The target is an HNH endonuclease from Cyanophyceae.

Target sequence: MGRHPQVNQRVVLLLKRQKGICPFCRLFFRDRDLLEIDHIIPRSQGGLDEFKNLQLLHRHCHDAKSAKDSR

Starting nanobody, numbered sequentially along the chain: QVQLVESGGGLVQAGGSLRLSCAASRRTGILLFMAWFRQAPGKEREFVAKISFITGTITYGDSVKGRFTISRDKGKNTVYLQMDSLKPEDTAVYYCAARFLEPGGDPFLMRLYWGQGTQVTVSS

This is the structural model for those sequences.
Amino acid sequence: MGRHPQVNQRVVLLLKRQKGICPFCRLFFRDRDLLEIDHIIPRSQGGLDEFKNLQLLHRHCHDAKSAKDSR
Amino acid sequence: QVQLVESGGGLVQAGGSLRLSCAASRRTGILLFMAWFRQAPGKEREFVAKISFITGTITYGDSVKGRFTISRDKGKNTVYLQMDSLKPEDTAVYYCAARFLEPGGDPFLMRLYWGQGTQVTVSS
């Protein structure tokens, strides 16, 4: 049983939509990768918390994008 | 941690059948797919079959198409491999694999687990 079923459902749907590929680095998610949900348009910049504005990234890609977004 | 328990291997005559099964231990993560691989002595590990636990999509290796059937029991985290029309060339150790997305929120850890393998020997 997961603690947050809605989050698990989003992750599964994102993996399916993205065909297992990280859209930031364009590489497949692999064994031992850490994956994070990312707002394509950040909430701080008016992005909505909706499925169309979500993507799944490698953690390191998420960190890189987050640094870029705040500049 | 996930443990994979394989069963169903053995010795069979050419033209015969075997059914392999593999059950994943209980875990709170998301099971994405299960698969079978095989390795004959002196050869590289070869993909046999895969089934998605999300979509049910099935893929077979070219050497087993039409002879082997992969299926699943969604409620038991269990995959089966029905092997028909067995040939001596199918002799190998068969490995079960399972890919999980580990729970715990953000971040999520993607993990691939392997079984210990079960021997299938097809005599002529």

Every structure and every effect on binding described here is a computed prediction, not a measurement.

Problem. What does F108L, in the binder's CDR3, do to the starting design?

Solution. It is predicted to be harmful. F108 lies against target V7, V11 and I37, and its backbone hydrogen-bonds to that of target L35. The mutant has no reliable pose, so the smaller leucine may fit this hydrophobic patch poorly, at least with the rest of the loop unchanged.

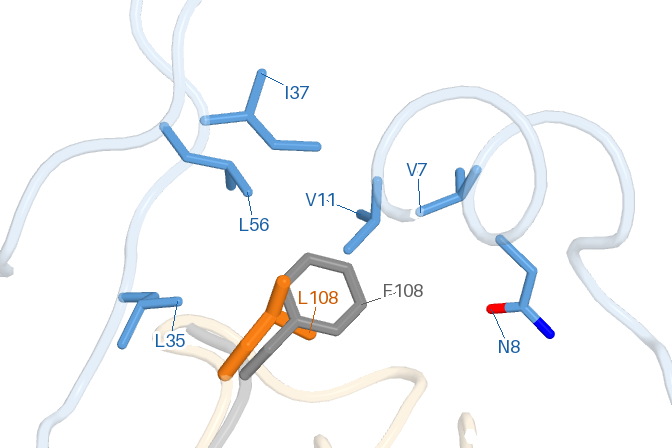
F108L near target V7, V11, L35 and I37, with the old side chain gray, the new one orange and target residues blue. In every panel, a dashed line is a polar contact in that particular model; the description keeps to bonds found in a majority of the models.

Problem. How does M110R, also in CDR3, fare?

Solution. The mutant ranks lower. M110 touches target F29, R30 and L35 while its backbone pairs with R32 and D33. Arginine yields no convincing complex, perhaps because it brings a charge to a partly hydrophobic site.

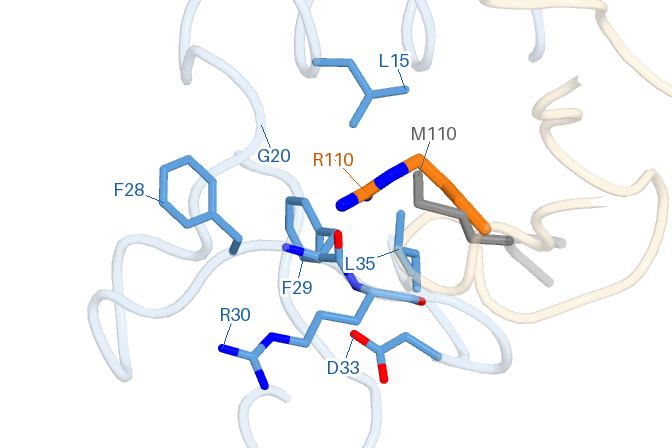
M110R overlaid on the earlier pose, near target F29, R30 and L35.

Problem. What follows from T55Y/F108L/M110Y, spanning CDR2 and CDR3?

Solution. This is expected to be a weaker binder, and its placement is uncertain. T55 originally rests on target K16. The bulky tyrosines may fit badly, but F108L already ranks lower alone, so neither can be blamed individually.

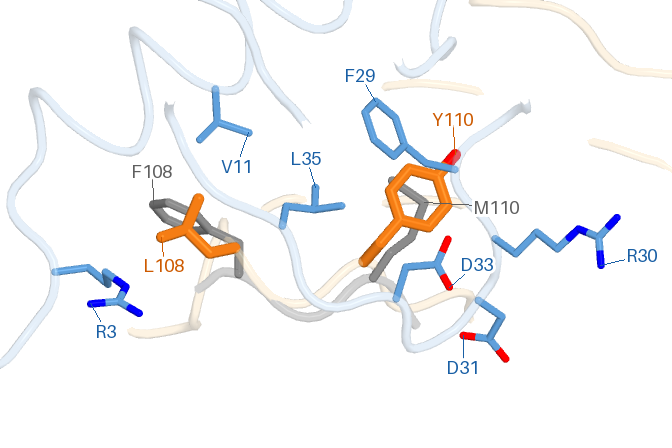
M110Y and F108L near target V11, F29, R30 and L35.

Problem. What is the effect of L109E in CDR3?

Solution. It is predicted to be damaging. L109 covers R32 and L34 on the target's strand. Glutamate could in principle pair with that arginine, yet no dependable pose emerges, suggesting that nonpolar contact matters more here.

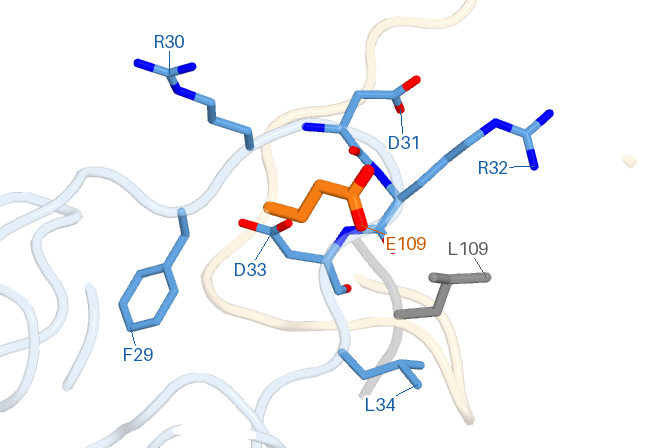
L109E overlaid on the earlier pose, near target R32 and L34.

Problem. How does the CDR3 pair P107R/F108D compare with the start?

Solution. It ranks lower, with no clear docking arrangement. P107 sits against target L34, E36 and R59, so arginine would meet both charges. Aspartate at 108 would face the hydrophobic patch, a likely cost, though the two effects cannot be separated.

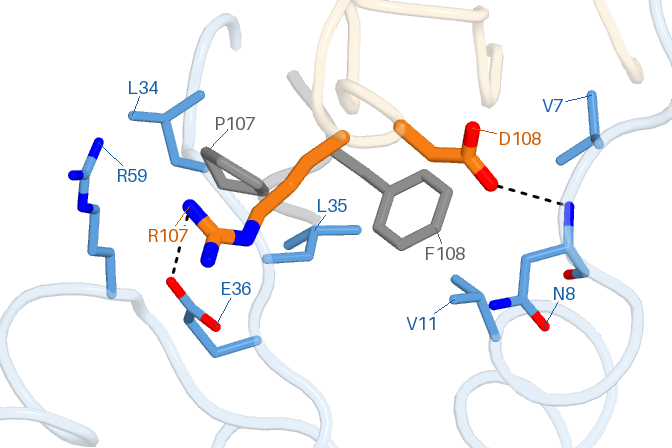
P107R and F108D near target V11, L34, E36 and R59.

Problem. What happens with L101F/L112V in CDR3?

Solution. The pair is predicted to be harmful. L101 touches V11 on the target's helix, and L112 contacts target D31, including through a backbone hydrogen bond. Both replacements stay hydrophobic, so shape may be at fault, but the mutant gives no trustworthy pose to check.

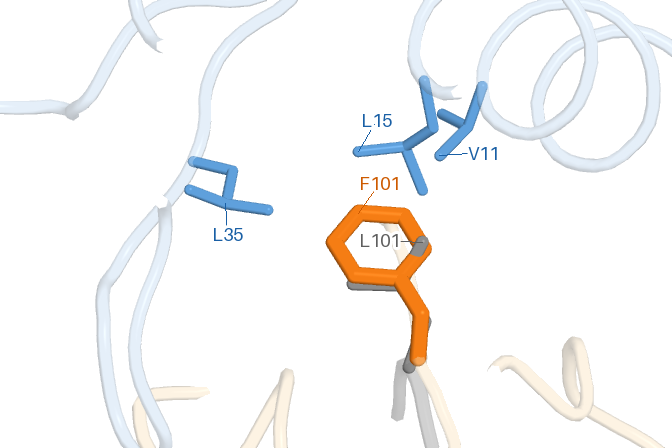
L101F near target V11, L15 and L35.

Problem. What comes of I54G/R99H/L109I, in CDR2 and CDR3?

Solution. A weaker binder is expected, and the pose is unresolved. Glycine removes the side chain that meets target V12, histidine replaces an arginine grazing target F29 and D31, and isoleucine moves the branch point at 109. Any of these could contribute.

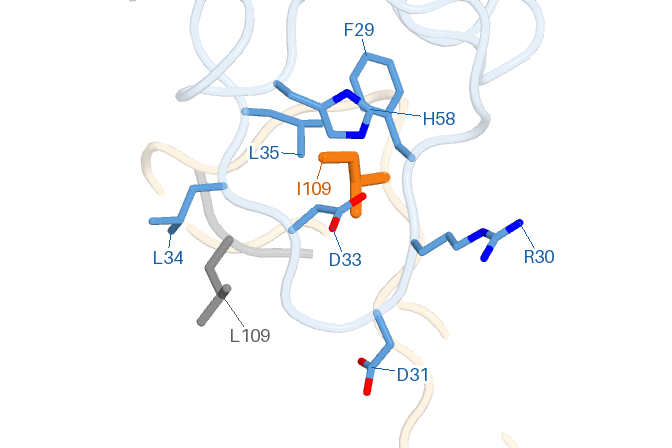
L109I overlaid on the earlier pose, near target D33, L34 and L35.

Problem. What does the CDR3 charge reversal D106K do?

Solution. It is predicted to be harmless, but brings no gain and is not kept. D106 lies against the like-charged target E36. Lysine keeps the contact and removes the charge conflict, which suggests that this repulsion costs little.

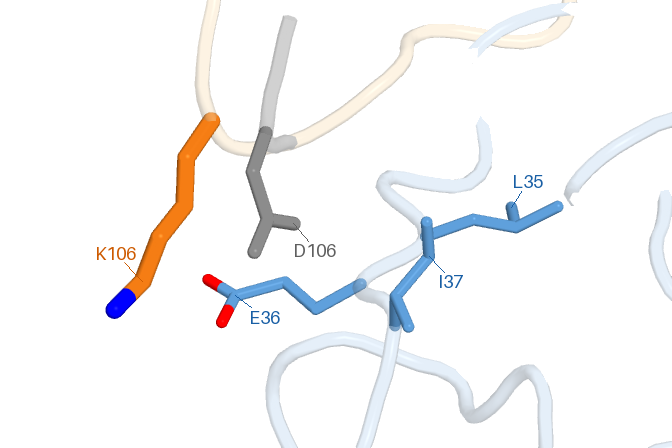
D106K beside target E36.

Problem. How does I30H/L101V/R111I, in CDR1 and CDR3, perform?

Solution. It ranks lower and cannot be placed reliably. I30 touches N8 and V12 on the target's helix, near the contact made by L101. A more polar residue at 30 and a shorter one at 101 may outweigh any relief from removing R111's charge beside target R32.

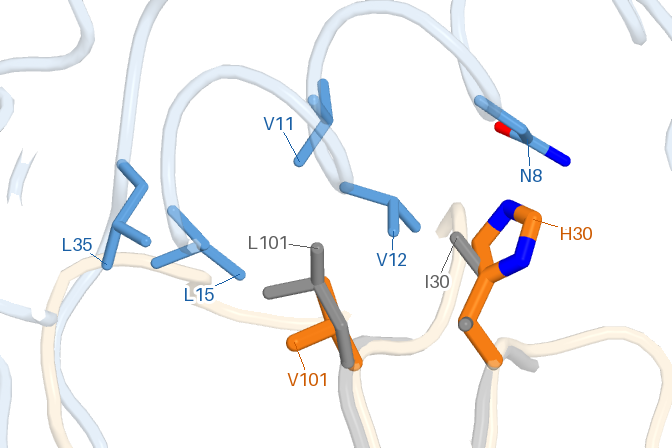
I30H and L101V overlaid on the earlier pose, near target N8, V11 and V12.

Problem. What is the result of I54L/T55I in CDR2?

Solution. These mutations are predicted to be damaging. The original residues meet target V12 and K16, respectively. The replacements are modest, and with no credible pose the contacts do not explain the decline.

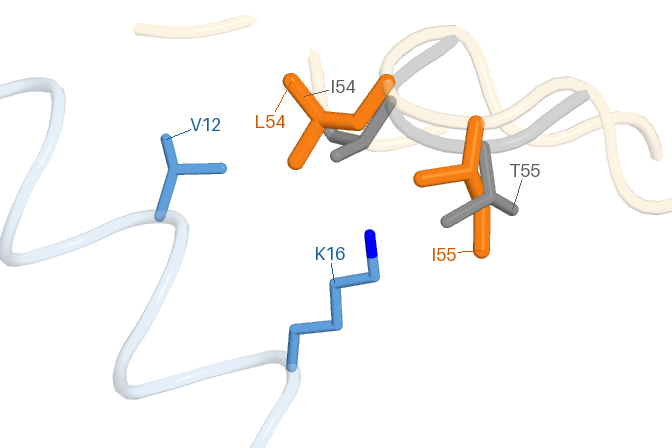
I54L and T55I overlaid on the earlier pose, near target V12 and K16.

Problem. What does P107S/F108L do in CDR3?

Solution. It is predicted to be advantageous and becomes the best design so far. S107 keeps proline's contact with target L34 and adds a hydrogen bond to E36. L108 meets target P5, V11 and L35, retaining the backbone bond to L35. Elsewhere, binder I30 shifts from target N8 to V7, and D106 no longer crowds E36's charge.

Because F108L alone ranks lower, serine makes the difference in this setting. Replacing the rigid proline may let the loop seat leucine better.

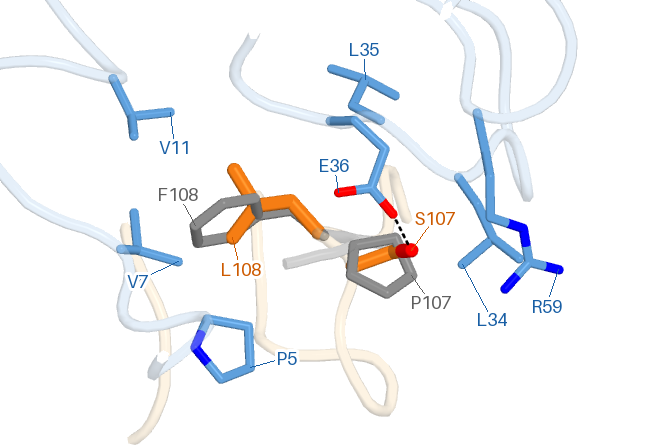
P107S and F108L near target P5, V11, L34, L35 and E36.

Problem. With those two mutations in place, how does L112E fare?

Solution. The mutant is expected to be a stronger binder and is carried forward. Like leucine, E112 touches target D31 and keeps the backbone hydrogen bond, but it also puts a negative charge near that aspartate. The contacts do not account for the gain.

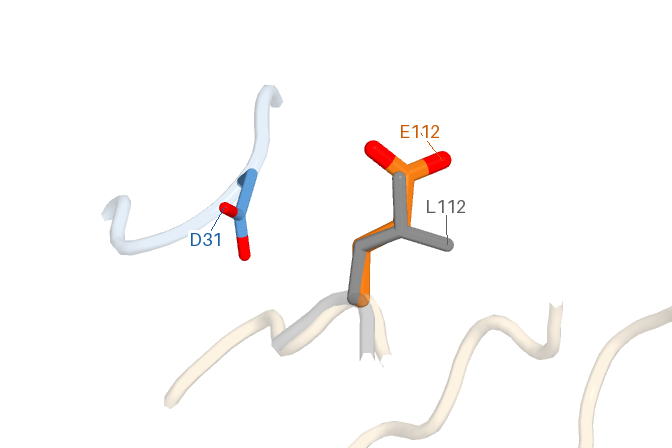
L112E beside target D31.

Problem. What does G104Y in CDR3 do to the best design so far?

Solution. It is predicted to be tolerated, without improvement, and is set aside. Tyrosine rests on target L34, which glycine only brushes. Binder I30 gains target V11 and L101 gains L35, but S107 loses a hydrogen bond to R59, so the changes may cancel.

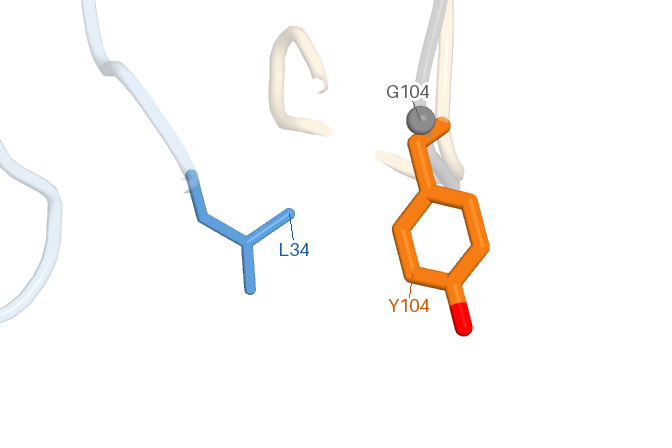
G104Y beside target L34.

Problem. What about T28N/L32T in CDR1?

Solution. The ranking hardly moves, and the pair is not adopted. Position 28 makes no steady contact either way, and the smaller T32 nearly lets go of target L15. Binder I54 moves from target V12 to L15 and K16, perhaps compensating. I30 gains target V11, while T55 loses K16 and M110 loses L35.

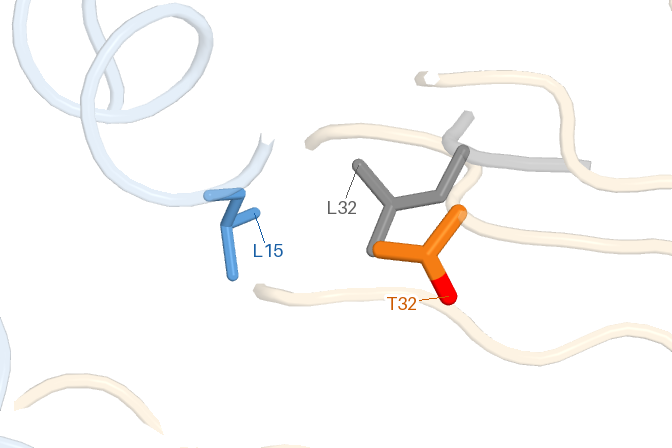
L32T beside target L15.

Problem. How does E102D/R111S in CDR3 turn out?

Solution. It is predicted to be harmful. Neither acid at 102 steadily touches the target. R111 now lies along target R32 despite their like charges, whereas serine only skims D31. Losing that packing may outweigh the electrostatic relief, though E102D could also affect the loop.

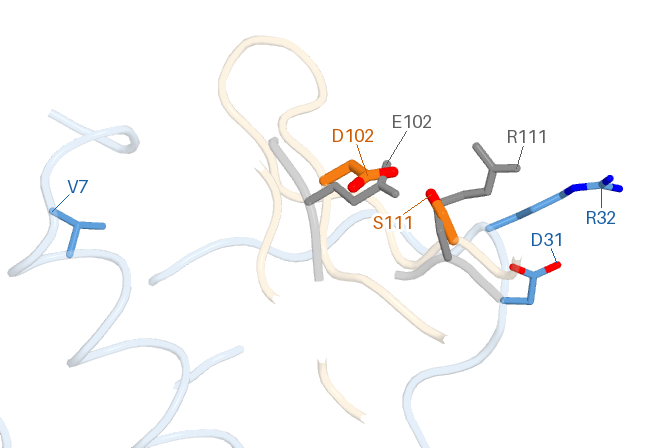
E102D and R111S, with target V7, D31 and R32.

Problem. What happens when T28N/L32T/G104Y are combined?

Solution. Together they are predicted to be helpful, giving a new best design so far. Y104 again covers target L34, T32 draws back from L15, and N28 has no steady contact. Binder I30 gains target M1 and V11, I54 trades V12 for L15, M110 loses L35, and R111's charge is no longer close to R32.

Neither part helps separately, so the benefit seems to come from small adjustments acting together across the three loops.

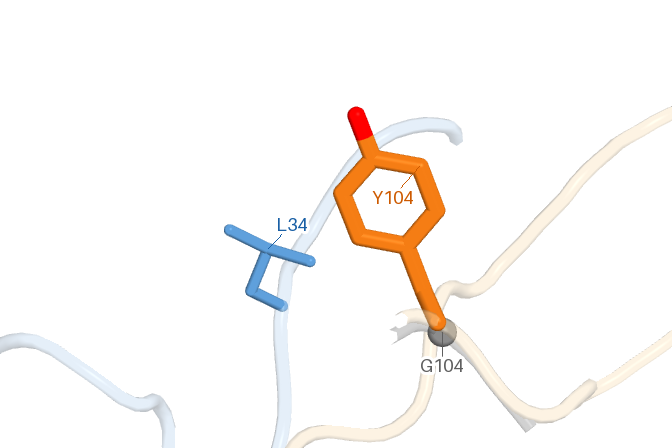
G104Y beside target L34.

Problem. On this background, what does G29A/R99L/D106G do in CDR1 and CDR3?

Solution. It ranks about level and is not retained. L99 settles against target D31, which arginine only grazes, while A29 and G106 make marginal contacts. The pose shifts: binder I30, P103 and L108 all leave target M1, but I30 gains V7 and L15, and T55 gains K19. This looks like an even exchange.

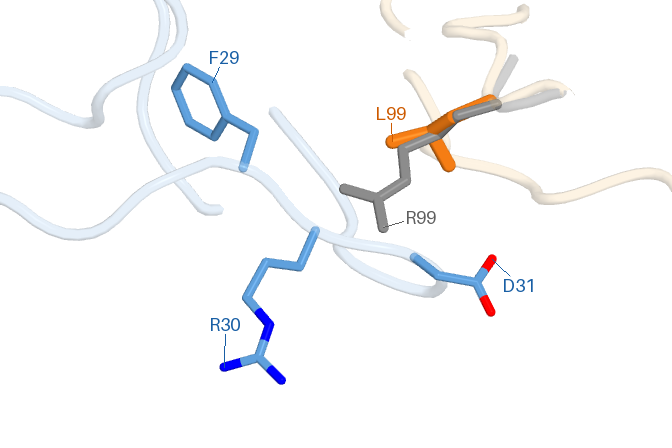
R99L near target F29, R30 and D31.

Problem. How does E102D/S107N/L109F in CDR3 compare?

Solution. This mutant is expected to bind more weakly. N107 hydrogen-bonds to target R59 as well as E36, and F109 adds D33 to leucine's contacts with R32 and L34. However, binder I30 and L108 lose target M1, so the larger side chains may disturb the fit. D102 still has no steady contact, though it appears in both lower-ranking mutants that alter this position.

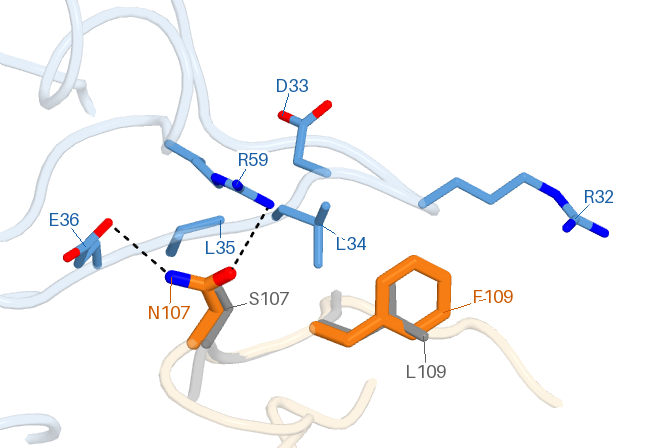
S107N and L109F near target R32, D33, L34, E36 and R59.

Problem. What is the effect of E102I in CDR3?

Solution. It is predicted to be harmless and is not kept. Neither residue steadily contacts the target, which probably explains the indifference. Binder I30 loses target M1 at no evident cost.

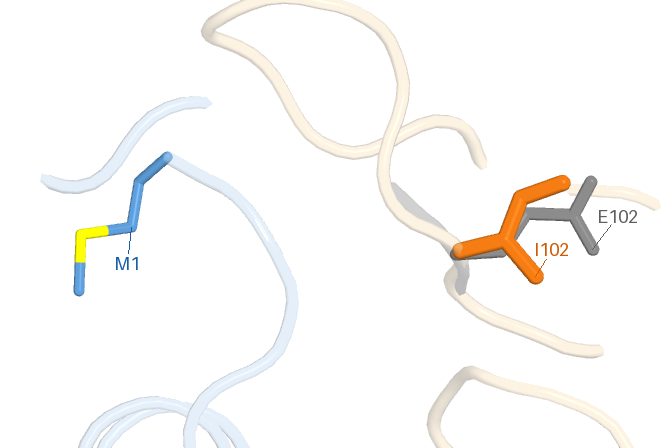
E102I with target M1.

The best design overall carries T28N/L32T/G104Y/P107S/F108L/L112E. It ranks far higher than the start, and its interface is predicted with confidence.

Final sequence: QVQLVESGGGLVQAGGSLRLSCAASRRNGILTFMAWFRQAPGKEREFVAKISFITGTITYGDSVKGRFTISRDKGKNTVYLQMDSLKPEDTAVYYCAARFLEPYGDSLLMREYWGQGTQVTVSS

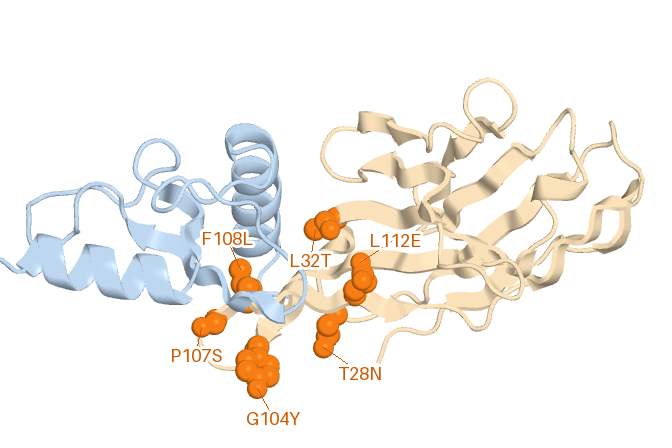
The final complex, with the target pale blue, the binder pale orange and side chains that differ from the start as orange spheres.

The predictions favor a CDR3 that follows the target from D31 to E36, with backbone hydrogen bonds from binder 108 to L35, 110 to R32 and D33, and 112 to D31. Along this stretch they favor serine at 107 to hydrogen-bond with target E36, paired with leucine at 108, then leucine at 109 and methionine at 110. Glutamate is preferred to leucine at 112, for no clear structural reason.

Around that core, they favor hydrophobic side chains: binder I30 and I54 on the target helix bearing V11, V12, L15 and K16, and L101 on target L35. Y104 on target L34 is favored in combination with T28N/L32T.

The predictions argue against glutamate at 109, arginine at 110, and leucine at 108 while proline remains at 107. They also give no reward for simply removing like-charge pairs or adding contacts, so mutations here are best judged in combination.